# Mutating an antibody Fv against a HicB-like antitoxin

The starting design was an antibody Fv modelled against a largely helical face of a HicB-like antitoxin domain-containing protein from Candidatus Vogelbacteria, with the heavy chain making most of the contacts. All structures and changes in binding described here were predicted by computation, and none was measured.

Target sequence: MKLKQKIYNYTAIFEPDMERGGYVVKVPALPGCVTQGDNLDDAQMNAREAIELYVEYMKDAKKQIPIEHRGRVIIDIPVAV

Starting design: VH: QVQLVQSGAEVKKPGSSVKVSCKASGGTLNNYVLSWVRQAPGQGLEWMGWIIPFLDYTNYAQKFQGRVIITADESSNTAYMELNSLKSEDTAVYYCAKVSRNSSPYSIRRSAPYIAIWGQGTMVTVSS VL: DIVLTQTPLSLPVSLGDQASISCRSSQSLDDDDYDNNLHWYLQKPGQSPKLLIYKVSNRASGVPDRFSGSGSGTDFTLKISRVEAEDLGVYFCSQVSDKGISTFGAGTKLELK

Residues are numbered sequentially along each chain, not by an antibody scheme. Binder residues are marked heavy or light.

Heavy V33 in CDR-H1 and heavy I52, F54, L55 and Y57 in CDR-H2 covered a mostly hydrophobic patch formed by target C33, A50, L53, Y54 and Y57. Beside it, heavy N31 hydrogen-bonded to target T35 on a strand. The long CDR-H3 held target R48 through backbone hydrogen bonds, while heavy R101 and R110 formed salt bridges with target E56. Light D32 paired with target K4.

Each round was made on, and compared with, the best design so far, called the baseline.

## 1. Heavy G27I and heavy I108K

Heavy G27 in CDR-H1 only grazed target Q36, and heavy I108 in CDR-H3 rested against target I7. Mutating them to isoleucine and lysine gave a large predicted loss, and the starting design remained the baseline.

The variant could not be placed reliably on the target. A charge beside a hydrophobic residue may have been costly, as may a branched side chain in place of a flexible glycine, but the two effects were not separated.

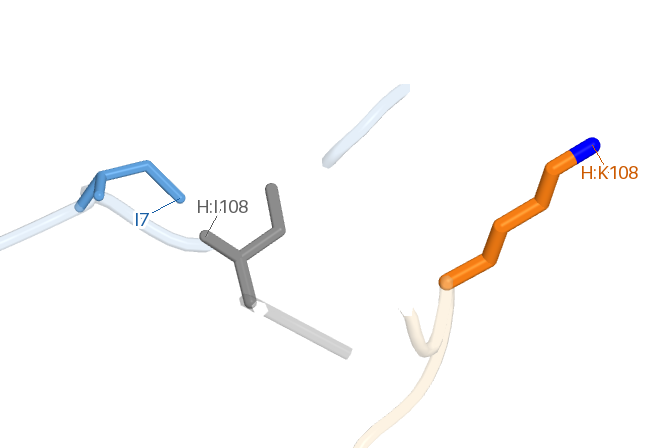
Heavy I108K near target I7, with the variant overlaid on the earlier pose (old side chain gray, new one orange, target blue). Only one of the repeated predictions is pictured each time, with dashes for its possible hydrogen bonds; a bond that most other predictions lack is treated as absent in the text.

## 2. Heavy S103Y

Heavy S103 in CDR-H3 lay against target R48. Predicted affinity fell with tyrosine there, so the mutation was dropped.

No dependable binding geometry emerged. One possibility is that the large ring interfered with the close fit of the loop around target R48.

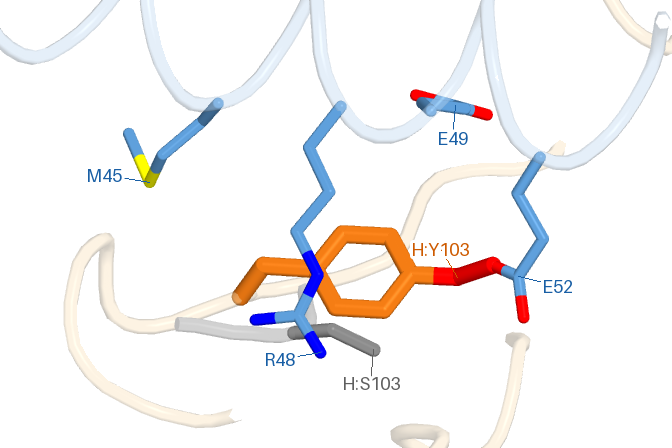
Heavy S103Y with target M45, R48, E49 and E52.

## 3. Heavy T28D

Heavy T28 in CDR-H1 made only marginal contact with target Q36. Aspartate was predicted to be damaging, and threonine stayed.

The variant's placement was too uncertain to read contacts from. An added negative charge might be unwelcome near a target surface already rich in acidic residues.

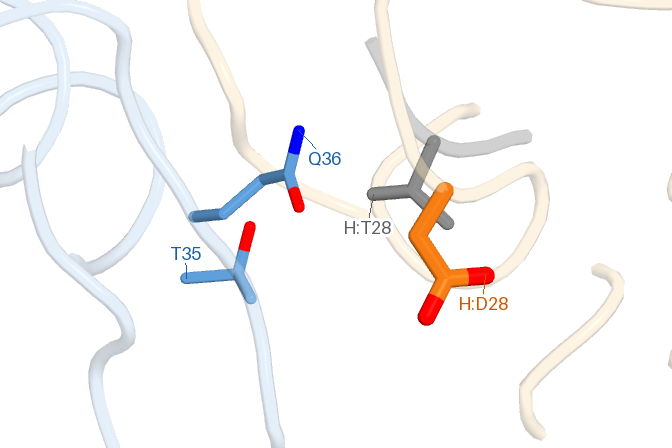
Heavy T28D near target T35 and Q36, with the variant overlaid on the earlier pose.

## 4. Heavy G27A and light D33N

Both positions sat at the rim, where heavy G27 brushed target Q36 and light D33 in CDR-L1 brushed target K4 and Q5. The pair was predicted to be tolerated, with essentially no change, and was not carried forward.

Heavy A27 still grazed target Q36, and light N33 kept only a faint contact with target Q5. An extra methyl group and a lost charge probably mattered little at such loosely engaged sites.

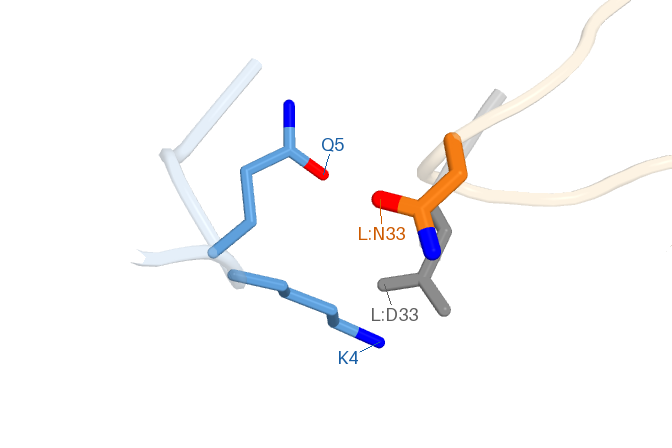
Light D33N with target K4 and Q5.

## 5. Heavy V99I and light D32E

Heavy V99 in CDR-H3 scarcely reached target E49, whereas light D32 formed a salt bridge with target K4. Enlarging each by one carbon brought a predicted gain, and both mutations entered the baseline.

Their own contacts did not explain this: heavy I99 remained marginal, and light E32 had no persistent partner. Elsewhere, heavy I108 gained a backbone hydrogen bond to target R48, and heavy R110 gained packing and a salt bridge with target E52. Heavy F54 lost its packing against target A50, and heavy R101 lost its salt bridge with target E56. CDR-H3 may have settled into a better fit, though neither mutation could be credited alone.

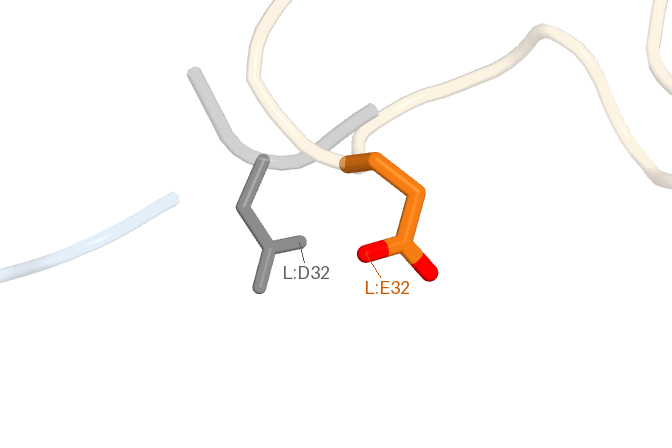
Light D32E, with the old binder overlaid on the new pose and no target residue near enough to draw.

## 6. Heavy S100Y and heavy S104Y

In the baseline's CDR-H3, heavy S100 lightly touched target E49, and the backbone of heavy S104 hydrogen-bonded to target R48. With tyrosines at both positions, predicted affinity fell sharply. The serines were kept.

The complex could not be modelled with confidence. Either ring, or both, may have distorted the loop that presented its backbone to target R48.

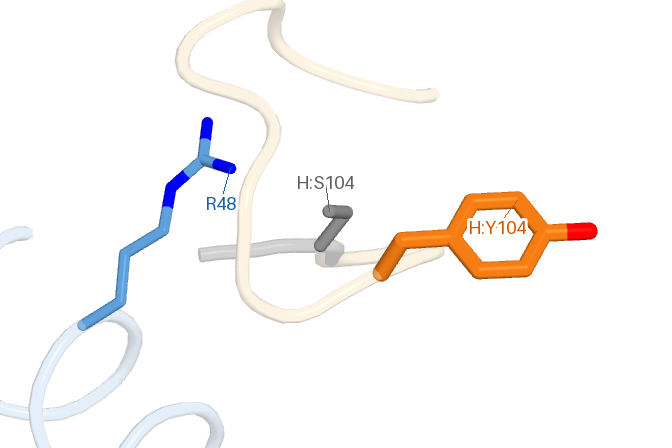
Heavy S104Y with target R48.

## 7. Heavy S103Y

Heavy S103 still rested on target R48 when this mutation was repeated in the baseline carrying heavy I99 and light E32. The result was a large predicted loss, and the baseline stood.

Again there was no trustworthy pose. The repeated loss suggested that tyrosine suited this part of the loop poorly in either background.

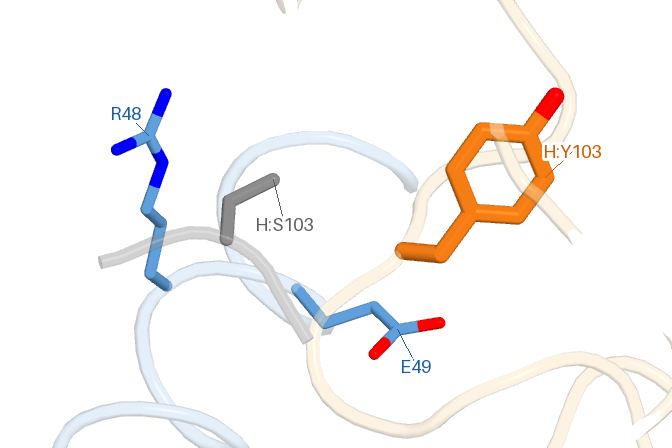
Heavy S103Y near target R48 and E49, with the variant overlaid on the earlier pose.

## 8. Light G100Y

Light G100 in CDR-L3 had no lasting contact with the target. Tyrosine was predicted to be advantageous and joined the baseline.

Light Y100 packed against target L53 and E56 and hydrogen-bonded to that glutamate. Light K99 also gained a salt bridge with target D60, heavy Y57 came to lie against the same aspartate, and heavy R101 recovered its salt bridge with target E56. The tyrosine probably filled vacant space beside the helix, offering a ring to the leucine and a polar group to the acid.

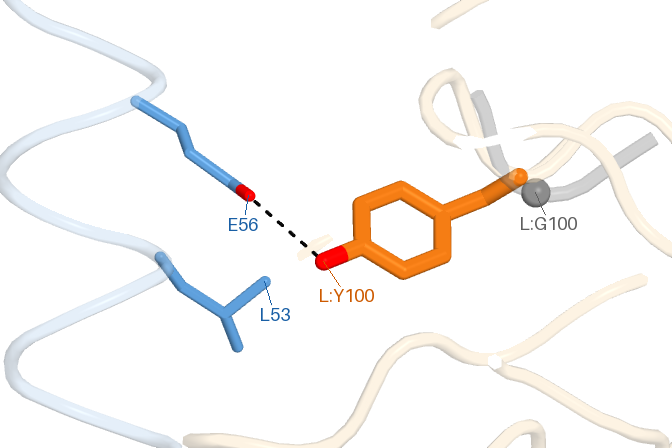
Light G100Y with target L53 and E56.

## 9. Heavy R109K

Heavy R109 in CDR-H3 made a backbone hydrogen bond to target R48. Lysine left predicted affinity about level, so arginine was retained.

Heavy K109 made the same bond, although heavy Y57 no longer packed against target D60. A main-chain contact would be expected to survive such a conservative exchange.

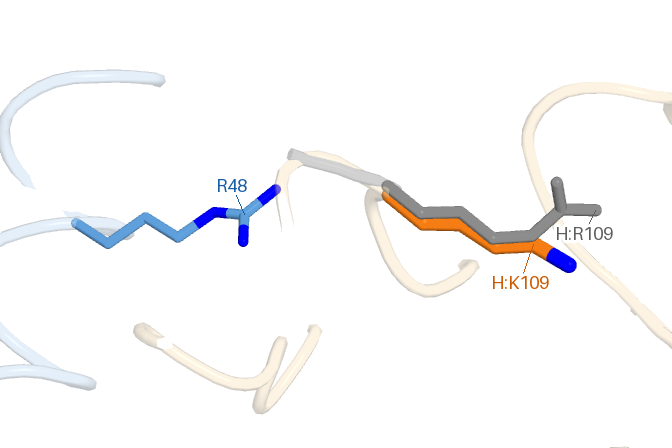
Heavy R109K with target R48.

## 10. Heavy T28I and heavy Y57D

Heavy T28 by now lay against target Q36. Heavy Y57 in CDR-H2 packed against target Y57 and D60 and hydrogen-bonded to the latter. Together the mutations were predicted to be severely damaging, and neither was kept.

Heavy I28 spread across target V34, T35 and Q36, and heavy Q1 gained a backbone hydrogen bond to target D38, but heavy N31 lost its bond to target T35. Heavy D57 still touched target Y57 but no longer engaged target D60. Replacing an aromatic hydrogen-bond donor with an acid near another acid was a plausible cause, although a cost from heavy T28I could not be excluded.

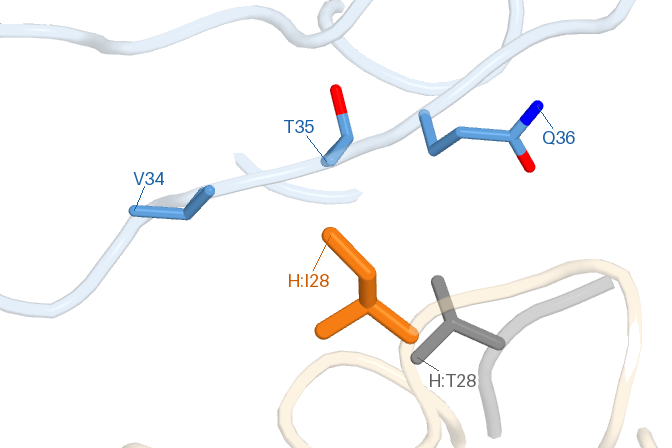
Heavy T28I with target V34, T35 and Q36.

## 11. Heavy N31T and heavy F54Y

Heavy N31 hydrogen-bonded to target T35 and touched target A50, while heavy F54 sat among target C33, A50, L53 and Y54. Predicted affinity rose, and the double mutant became the baseline.

Heavy T31 preserved the asparagine's contacts and added packing against target T35. Heavy Y54 lay against target G32, C33 and Y54, gave up packing with target A50 and L53, and hydrogen-bonded to the backbone of target A50. Both side chains combined a hydroxyl with a nonpolar surface, which likely suited a hydrophobic patch edged by polar groups. Their separate contributions remained unknown.

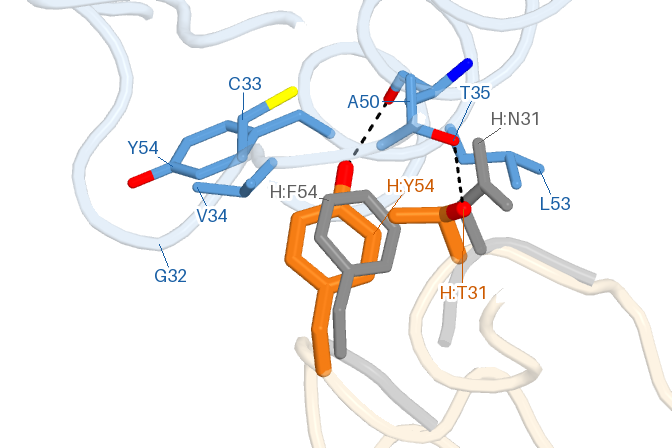
Heavy F54Y and heavy N31T with target G32, C33, V34, T35, A50, L53 and Y54.

## 12. Heavy I52L and heavy L55F

In CDR-H2, heavy I52 contacted target L53, and heavy L55 nestled against target L53, Y54 and Y57. These hydrophobic exchanges produced a predicted loss and were discarded.

Heavy L52 still reached target L53, but heavy F55 traded that residue for target M58. Heavy Y54 gained a hydrogen bond to the backbone of target P31 while losing target C33, and heavy T31 lost both its bond and its packing with target T35. The altered shapes may have nudged neighbouring residues out of position.

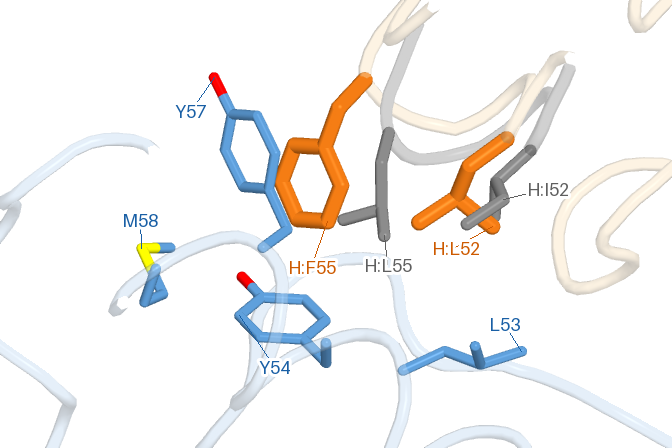
Heavy L55F and heavy I52L with target L53, Y54, Y57 and M58.

## 13. Heavy P105R

Heavy P105 in CDR-H3 leaned on target Q44 and M45. Arginine lowered predicted affinity, leaving the baseline unchanged.

Heavy R105 formed a salt bridge with target D41, but the proline's packing disappeared, as did the hydrogen bond from heavy Y106 to that aspartate. Packing was also lost between heavy S103 and target R48, and between heavy Y57 and target D60. Proline's compact shape and rigidity were probably worth more than the new charge pair.

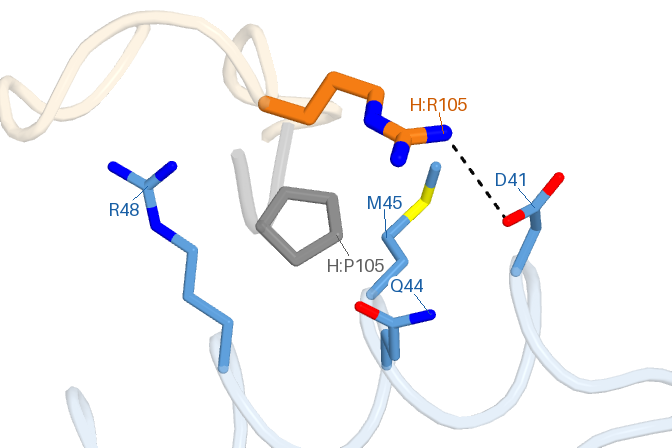
Heavy P105R with target D41, Q44, M45 and R48.

## 14. Heavy R109E

This mutation reversed the charge of heavy R109, whose backbone bonded to target R48. It was predicted to be tolerated, with no clear gain or loss, and was not adopted.

Heavy E109 kept the bond, while heavy T31 lost its packing against target T35. Since arginine, lysine and glutamate fared alike, this position appeared to contribute mainly through its backbone.

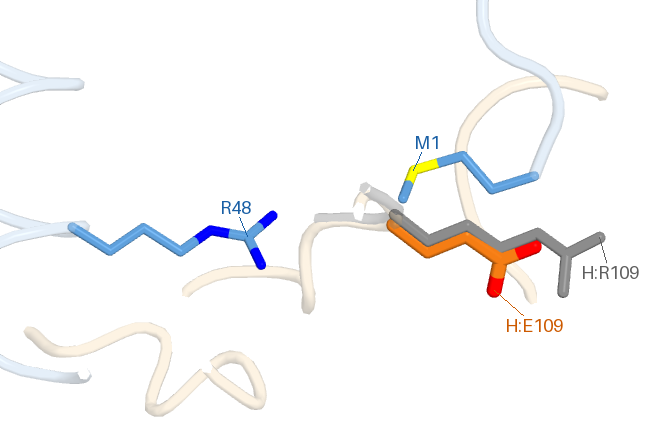
Heavy R109E with target M1 and R48.

## 15. Heavy S103Y and heavy R109E

Both original residues engaged target R48, heavy S103 by packing and heavy R109 through its backbone. A predicted loss followed, and the baseline was retained.

Heavy E109 kept its backbone bond, and heavy Y103 packed against target R48, E49 and E52, hydrogen-bonding to the last. However, heavy R101 lost its backbone bond to target E49, heavy N102 lost target M45, and heavy T31 lost packing with target T35. Because heavy R109E alone had been neutral, the tyrosine was the likely cause, in line with rounds 2 and 7. Its own contacts seemed to come at the expense of the surrounding loop.

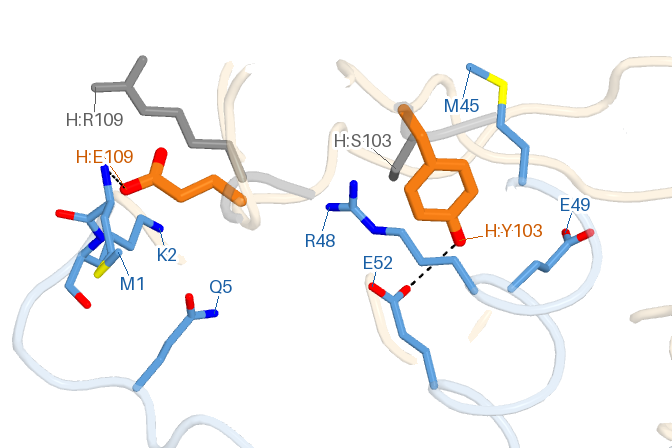
Heavy S103Y and heavy R109E with target M1, K2, Q5, M45, R48, E49 and E52.

## The final design

The best design was the baseline set in round 11, carrying heavy N31T, F54Y and V99I with light D32E and G100Y. It showed a large predicted gain over the start, and its interface was modelled with confidence. In this complex, light E32 did form a salt bridge with target K4.

Final design: VH: QVQLVQSGAEVKKPGSSVKVSCKASGGTLNTYVLSWVRQAPGQGLEWMGWIIPYLDYTNYAQKFQGRVIITADESSNTAYMELNSLKSEDTAVYYCAKISRNSSPYSIRRSAPYIAIWGQGTMVTVSS VL: DIVLTQTPLSLPVSLGDQASISCRSSQSLDDEDYDNNLHWYLQKPGQSPKLLIYKVSNRASGVPDRFSGSGSGTDFTLKISRVEAEDLGVYFCSQVSDKYISTFGAGTKLELK

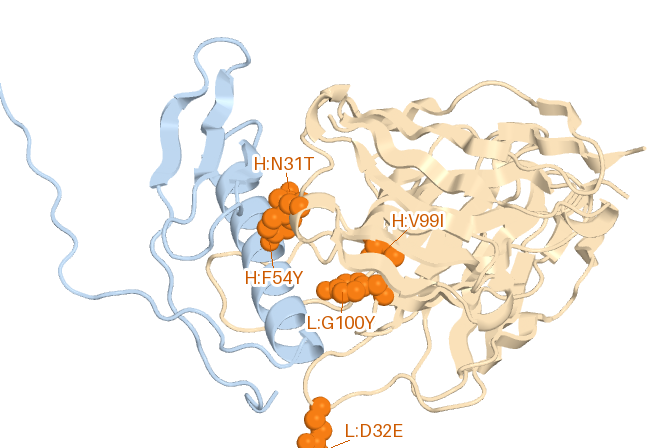
The whole final complex, with the target pale blue, the binder pale orange and side chains that differ from the start as orange spheres.

## What the predictions favored

On the hydrophobic patch around target L53, the predictions favored aliphatic residues at heavy 33, 52 and 55, bordered by side chains able both to pack and to hydrogen-bond. These were heavy T31 at target T35, heavy Y54 at target C33 and A50, heavy Y57 at target Y57 and D60, and light Y100 at target L53 and E56. Only light Y100 had its benefit shown in isolation.

Around target R48, they favored a CDR-H3 offering backbone hydrogen bonds from heavy 104 and 107 to 109, with small residues at heavy 100, 103 and 104 and proline at heavy 105. Heavy 109 accepted either charge. Basic side chains at heavy 101, heavy 110 and light 99 complemented the acidic run of target E52, E56 and D60.

The predictions disfavored tyrosine at heavy 103, arginine at heavy 105 and aspartate at heavy 28. Paired mutations also cautioned, less directly, against tyrosines at heavy 100 and 104, isoleucine at heavy 27, charges at heavy 57 and 108, and reshaping heavy 52 and 55. Added bulk appeared to help where it filled open space and left neighbouring contacts largely intact.